# Substitutions in a nanobody against a beta flower domain

The target, a 4-fold beta flower domain-containing protein from Chloroflexota, is shown as: MNTRGIYDRDGEVFGYVAGNQVFTLEGVLTGVIRDRVIYDLENERRWQIDGDALVNIRGEVEGYLGAPVSRDEW

The starting nanobody (VHH) is: QVQLVESGGGLVQPGGSLRLSCAASGFTSSSYSMGWYRQAPGKQRELVARFLPGGITYYADSVKGRFTISGDNAKNTVYLQMNSLKPEDTAVYYCNARRTLDIFSREAEDYWGQGTQVTVSS

A model of the two together, with the target as the first chain:
Amino acid sequence: MNTRGIYDRDGEVFGYVAGNQVFTLEGVLTGVIRDRVIYDLENERRWQIDGDALVNIRGEVEGYLGAPVSRDEW
Amino acid sequence: QVQLVESGGGLVQPGGSLRLSCAASGFTSSSYSMGWYRQAPGKQRELVARFLPGGITYYADSVKGRFTISGDNAKNTVYLQMNSLKPEDTAVYYCNARRTLDIFSREAEDYWGQGTQVTVSS
């Protein structure tokens, strides 16, 4: 499985991306990615992917995507 | 009612090893992820490792290749094997259990153990 962790400014992982899907750390699907935009499961726009940054609708950085990793660790 | 109990801390020389354990009890049927944090004197608590569903693990860069997190679902227990210990690993190590309520607002339920001291000293 090739995944990317979602990290806060302090480097703490708090979610992850696999394919076009966004998950909580517990593995619960919580969002989908379309055209570099992350929507929640109610189809509301929550974040935009700008490089590695995850930017909310107010233009604030909420997190960062880590490098893609194989199935054993982030 | 949720309780997390850490064990396995102690004093060890640089280059040594320790294995921490965290036993969890009182959980309902909800899913939780478990992990280890540490806090050195005068520093903020930091995430060290986290054990996720599907066998996925996370490690802080400072411990990658030296520490290994593992779990035993039958015992509701998570372990941290710490090898090649360095003085900068000296800290109180805390077990955490987390259930994320909303990733976008960072809302979560967090439960913490009372901590176990790890001291790496010549």

Residues are numbered sequentially along each chain. All structures and binding effects described here are computed, and none has been measured.

The site combines β-strands and loops. The target's Leu25 and Glu26 lie among the binder's three CDR loops, and its Glu12 meets the framework and CDR3. CDR3 also covers strand residues including Phe14 and Trp47, while CDR2 reaches the target's C-terminal tail. Each mutant is compared with the template, the best design so far.

## 1. S31T

With S31T in CDR1, predicted binding is weaker. Threonine adds a methyl group but, like serine, only grazes target Glu26. Elsewhere, binder Tyr58 loses its packing against target Trp74, although the local contacts do not show why.

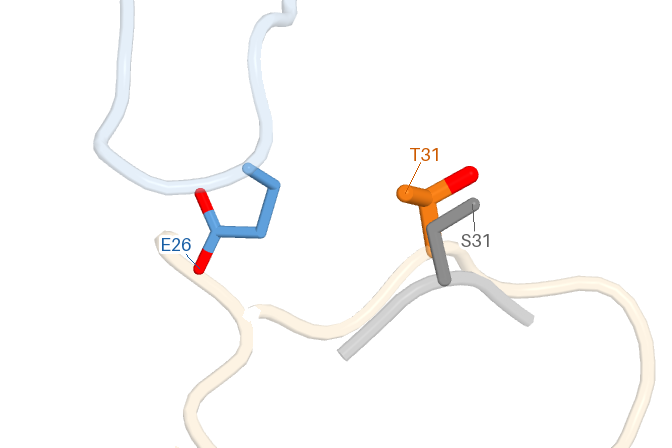
S31T beside target Glu26, with the old side chain gray, the new one orange and target residues blue. The close-ups each come from a single predicted structure, whose polar contacts are dashed; a bond that most other predictions lack is treated as absent in the text.

## 2. S33Y/T57Y/R99Y

Predicted binding is far weaker for S33Y/T57Y/R99Y, and no reliable complex emerges. In the template, Ser33 (CDR1) touches target Leu25 and hydrogen-bonds to Glu26, Thr57 (CDR2) bonds to the tail's backbone, and Arg99 (CDR3) skims Glu26. Bulky rings may crowd the sites of the two small residues, but no substitution can be singled out.

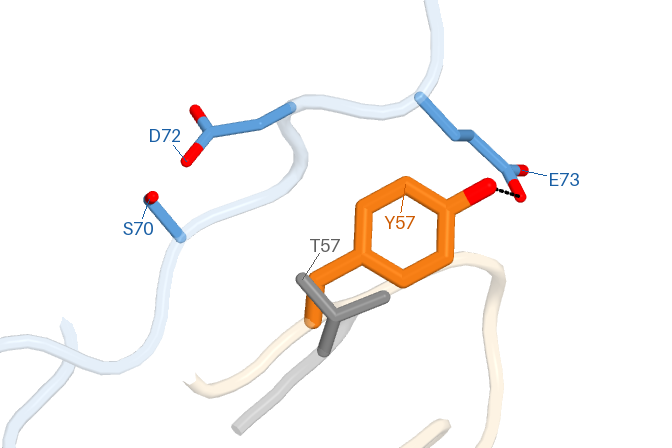
T57Y with target Ser70, Asp72 and Glu73.

## 3. P53A

P53A in CDR2 makes predicted binding stronger. Alanine keeps proline's packing against target Glu26 and adds a backbone hydrogen bond with target Leu25. Proline has no amide hydrogen to donate, so supplying one probably explains the gain. Binder Leu52 and Ile56 leave target Trp74, and Thr57 loses its bond to the target's Asp72 backbone. This mutant becomes the template.

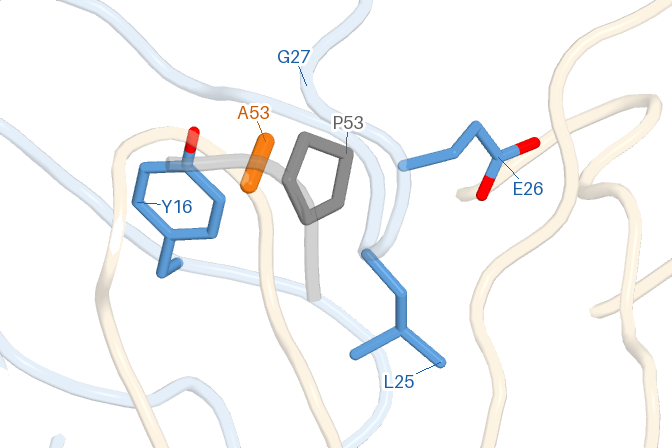
P53A with target Tyr16, Leu25, Glu26 and Gly27.

## 4. T100Q

T100Q in CDR3 gives much weaker predicted binding, with no dependable placement of the nanobody. Thr100 rests against target Thr24 and hydrogen-bonds to Glu26 through both backbone and side chain. Glutamine is also polar, but may be too long and flexible for this close fit.

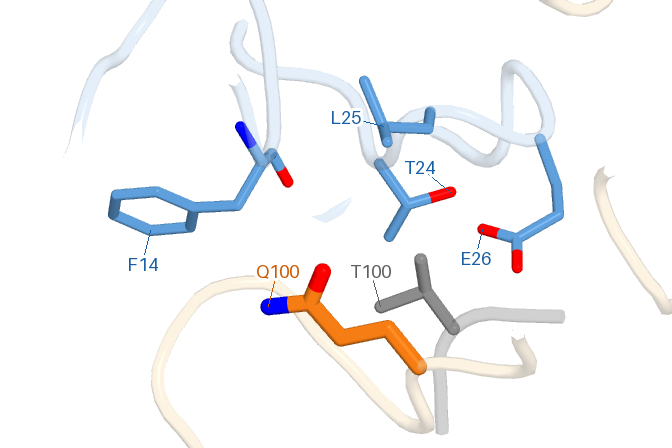
T100Q with target Phe14, Thr24, Leu25 and Glu26.

## 5. R50V

After R50V in CDR2, predicted binding is far weaker and the complex is uncertain. Arg50 packs against target Leu25 without forming a salt bridge. Arginine's long hydrocarbon stem can cover a nonpolar neighbor that valine probably cannot reach.

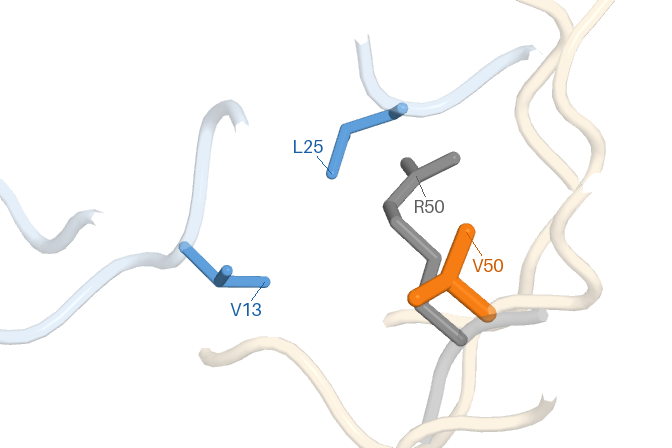
R50V with target Val13 and Leu25.

## 6. F104H

F104H in CDR3 greatly weakens predicted binding. Phenylalanine spans the target's Ile38, Asp40, Arg46 and Trp47, whereas histidine holds only Arg46 and Trp47. Its smaller, more polar ring appears to cover this patch poorly.

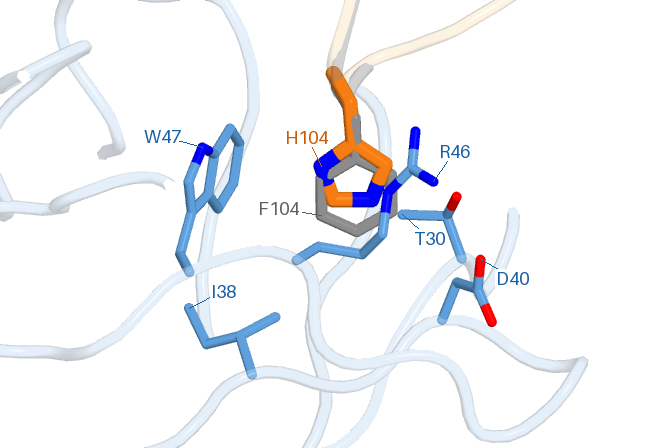
F104H with target Thr30, Ile38, Asp40, Arg46 and Trp47.

## 7. F104R

Predicted binding is also much weaker with F104R, which yields no credible arrangement of the pair. Arginine could in principle pair with target Asp40, but it would bring positive charge near target Arg46 and remove the ring lying against Ile38 and Trp47.

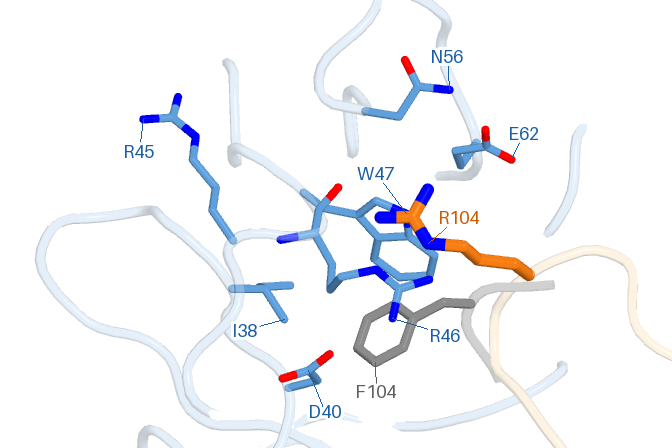
F104R laid onto the template's pose, with target Ile38, Asp40, Arg46 and Trp47 among the residues drawn.

## 8. S31A

S31A produces stronger predicted binding. Alanine brushes target Glu26 just as serine does, while binder Arg98 gains packing against target Leu25. Given the result with threonine, a small side chain may suit this peripheral position, though the effect seems indirect. The template now carries S31A/P53A.

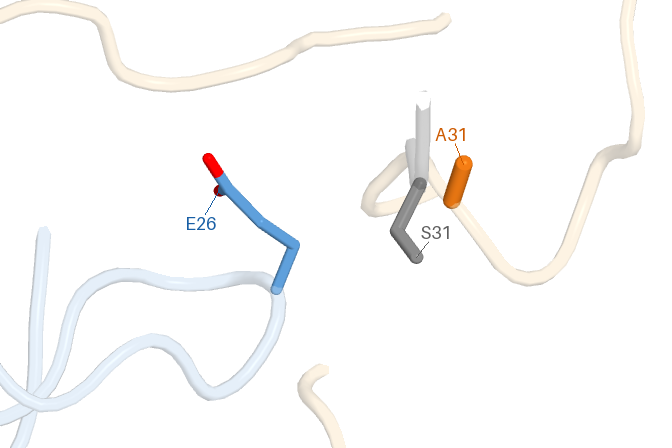
S31A beside target Glu26.

## 9. I56A/R98Q/R99N

For I56A/R98Q/R99N, predicted binding is far weaker, and the binding mode is unresolved. Ile56 in the template's CDR2 packs against target Thr3, Tyr16 and Val69. In CDR3, Arg98 forms a salt bridge with target Glu12 and touches Leu25, while Arg99 hardly meets Glu26. The mutant removes both nonpolar bulk and positive charge, and either loss could be responsible.

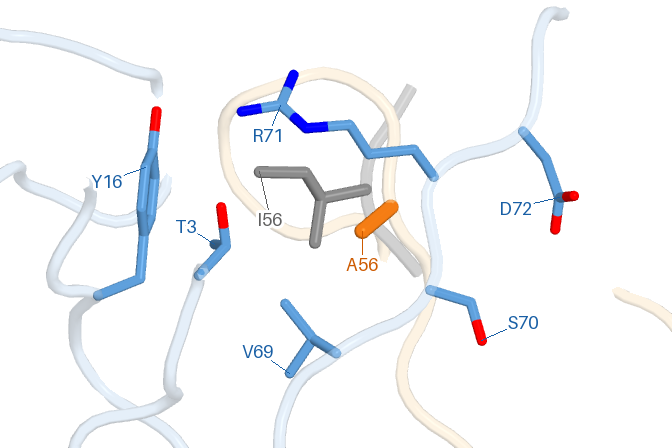
I56A laid onto the template's pose, with target Thr3, Tyr16 and Val69 through Asp72.

## 10. F104T

F104T leaves predicted binding much weaker, again without a trustworthy complex. Threonine is probably too short to stretch from target Ile38 to Trp47. Together with histidine and arginine, it suggests that this position needs a broad, nonpolar ring.

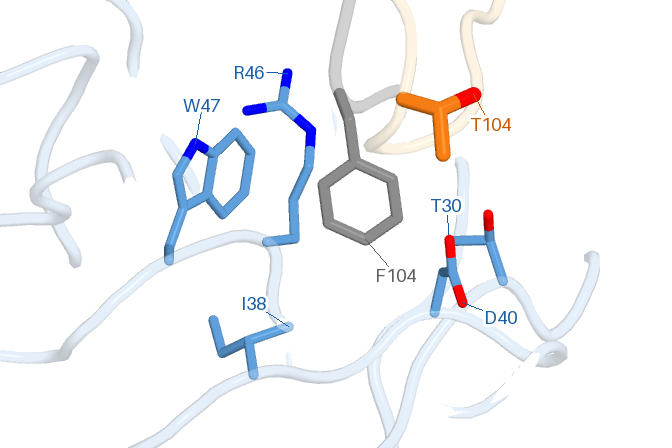
F104T with target Thr30, Ile38, Asp40, Arg46 and Trp47.

## 11. S29I/I56L/I103L

Predicted binding is stronger with S29I/I56L/I103L. Position 29 in CDR1 makes no lasting target contact with either residue. Leu56 keeps isoleucine's partners and adds target Arg71, while Leu103 in CDR3 keeps target Phe14 and Thr30 and adds Trp47. Binder Leu52 also gains target Val69, although Arg106 loses its salt bridge to target Asp8.

Leucine branches farther from the backbone than isoleucine, which may extend the packing, but the individual contributions cannot be separated. All three substitutions enter the template.

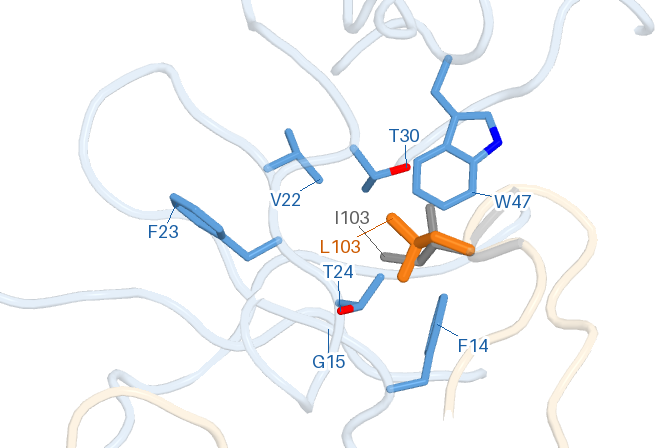
I103L amid target residues including Phe14, Thr30 and Trp47.

## 12. A31S/L52M/T100I

A31S/L52M/T100I leaves predicted binding about the same. Ser31 remains at the fringe of target Glu26. In CDR2, Met52 adds target Val13 to leucine's contacts with Tyr16, Leu25 and Val69. Ile100 loses the side-chain hydrogen bond to target Glu26, but keeps the backbone bond and packs against both Thr24 and Leu25.

Gains and losses may cancel. Threonine's hydroxyl is dispensable in this combination, perhaps because isoleucine shares its β-branched shape. The template is retained.

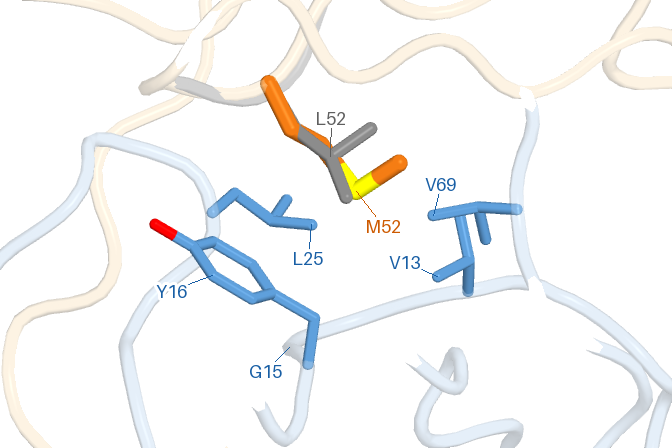
L52M with target Val13, Gly15, Tyr16, Leu25 and Val69.

## 13. L56P

With L56P, predicted binding is essentially unchanged. Proline keeps target Thr3 but trades Tyr16, Val69 and Arg71 for Asp72, Glu73 and Trp74. Binder Leu52 switches from Val69 to Trp74, and the backbones of Ala53 and Thr57 gain bonds to target Tyr16 and Asp72, respectively. The tail seems able to fit CDR2 in more than one way. Leu56 stays.

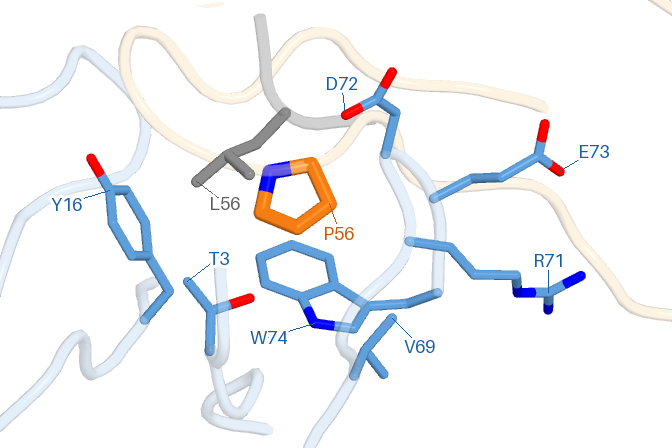
L56P with target Thr3, Tyr16, Val69 and Arg71 through Trp74.

## 14. Y59T

Y59T in CDR2 has little effect on predicted binding. Tyrosine only skims target Asp72 and threonine makes no persistent contact, so the ring apparently contributes little. The template keeps Tyr59.

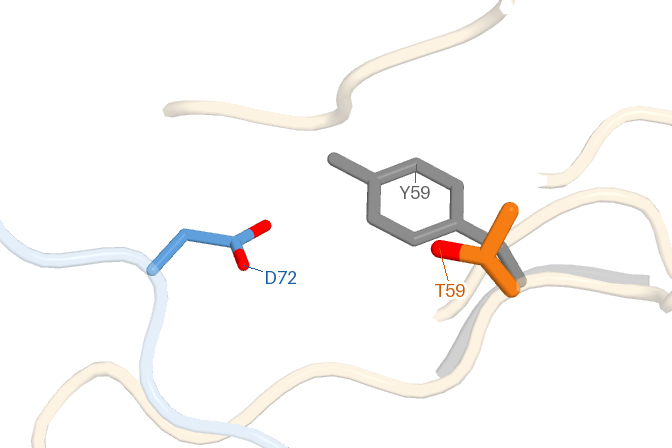
Y59T near target Asp72.

## 15. Y32R

Predicted binding holds roughly level with Y32R in CDR1. Tyrosine's marginal contact with target Glu26 disappears, and arginine forms no salt bridge in its place. Elsewhere, binder Thr57 gains a bond to the backbone of target Ser70. An opposite charge probably helps only when positioned to pair, and the substitution is not kept.

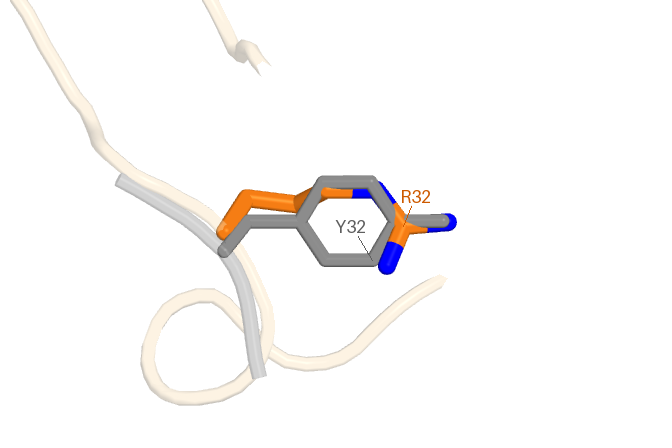
Y32R, with no target residue close enough to be drawn.

## 16. F51V

F51V in CDR2 gives similar predicted binding. Both side chains pack against target Trp74, so a smaller nonpolar group seems sufficient. Binder Arg106 regains its salt bridge with target Asp8, with no net benefit. Phe51 remains in the template.

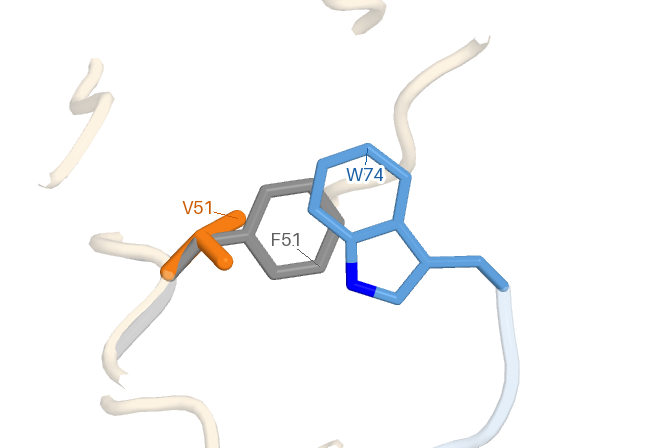
F51V beside target Trp74.

## 17. R50I

R50I makes predicted binding far weaker. Isoleucine only grazes target Val13 and Leu25. Binder Leu47, Leu56 and Arg98 lose packing against target Glu12, Thr3 and Leu25, respectively, and the restored bridge from Arg106 to target Asp8 does not compensate. As with valine, hydrophobicity seems no substitute for arginine's reach, although its charge may also matter. The template stands.

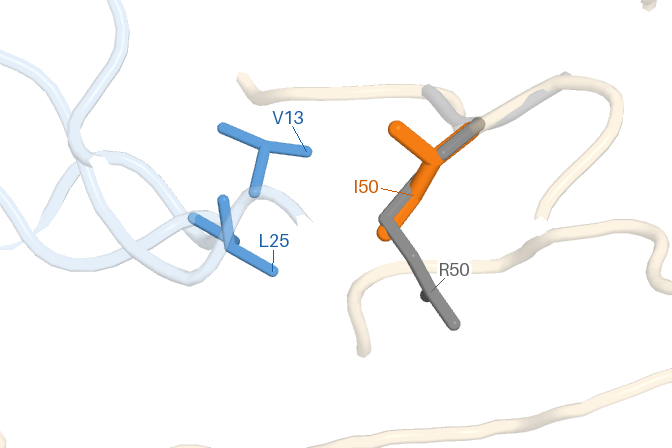
R50I with target Val13 and Leu25.

## The resulting design

The best design is mutant 11, carrying S29I/S31A/P53A/I56L/I103L. Its interface is modelled with confidence, and its predicted binding is far stronger than that of the starting nanobody.

Its sequence is: QVQLVESGGGLVQPGGSLRLSCAASGFTISAYSMGWYRQAPGKQRELVARFLAGGLTYYADSVKGRFTISGDNAKNTVYLQMNSLKPEDTAVYYCNARRTLDLFSREAEDYWGQGTQVTVSS

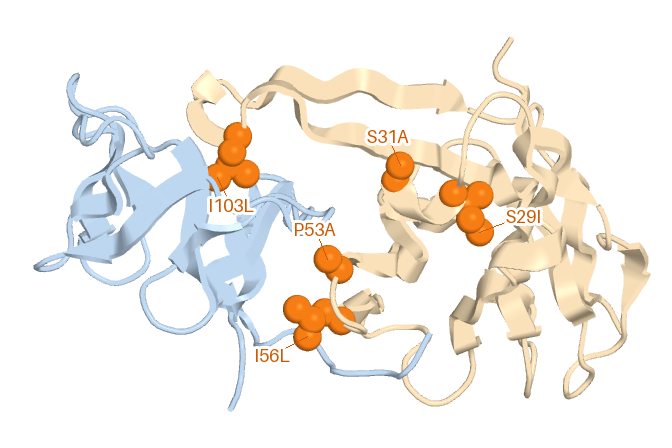
The final complex, with the target pale blue, the binder pale orange and side chains that differ from the start as orange spheres.

## What this target asks of a binder

The predictions favor close packing around target Leu25 and Glu26. This calls for long Arg50, a free backbone amide at position 53, and a compact, β-branched residue at 100. On the target's strands, they favor Phe104 against Ile38, Arg46 and Trp47, with aliphatic Leu103 alongside.

Nonpolar residues at binder positions 52 and 56 cover target Tyr16 and Val69, while the CDR2 backbone bonds to the tail. Binder Tyr37 and Arg98 supply a hydrogen bond and a salt bridge to target Glu12, though neither is tested alone. Alanine is preferred at 31, whereas positions 32, 51 and 59 tolerate the changes tried.

The predictions argue against short, branched side chains at 50, polar or charged replacements at 104, glutamine at 100 and threonine at 31. They also disfavor introducing tyrosines together at 33, 57 and 99, or trimming 56 while removing the charges at 98 and 99.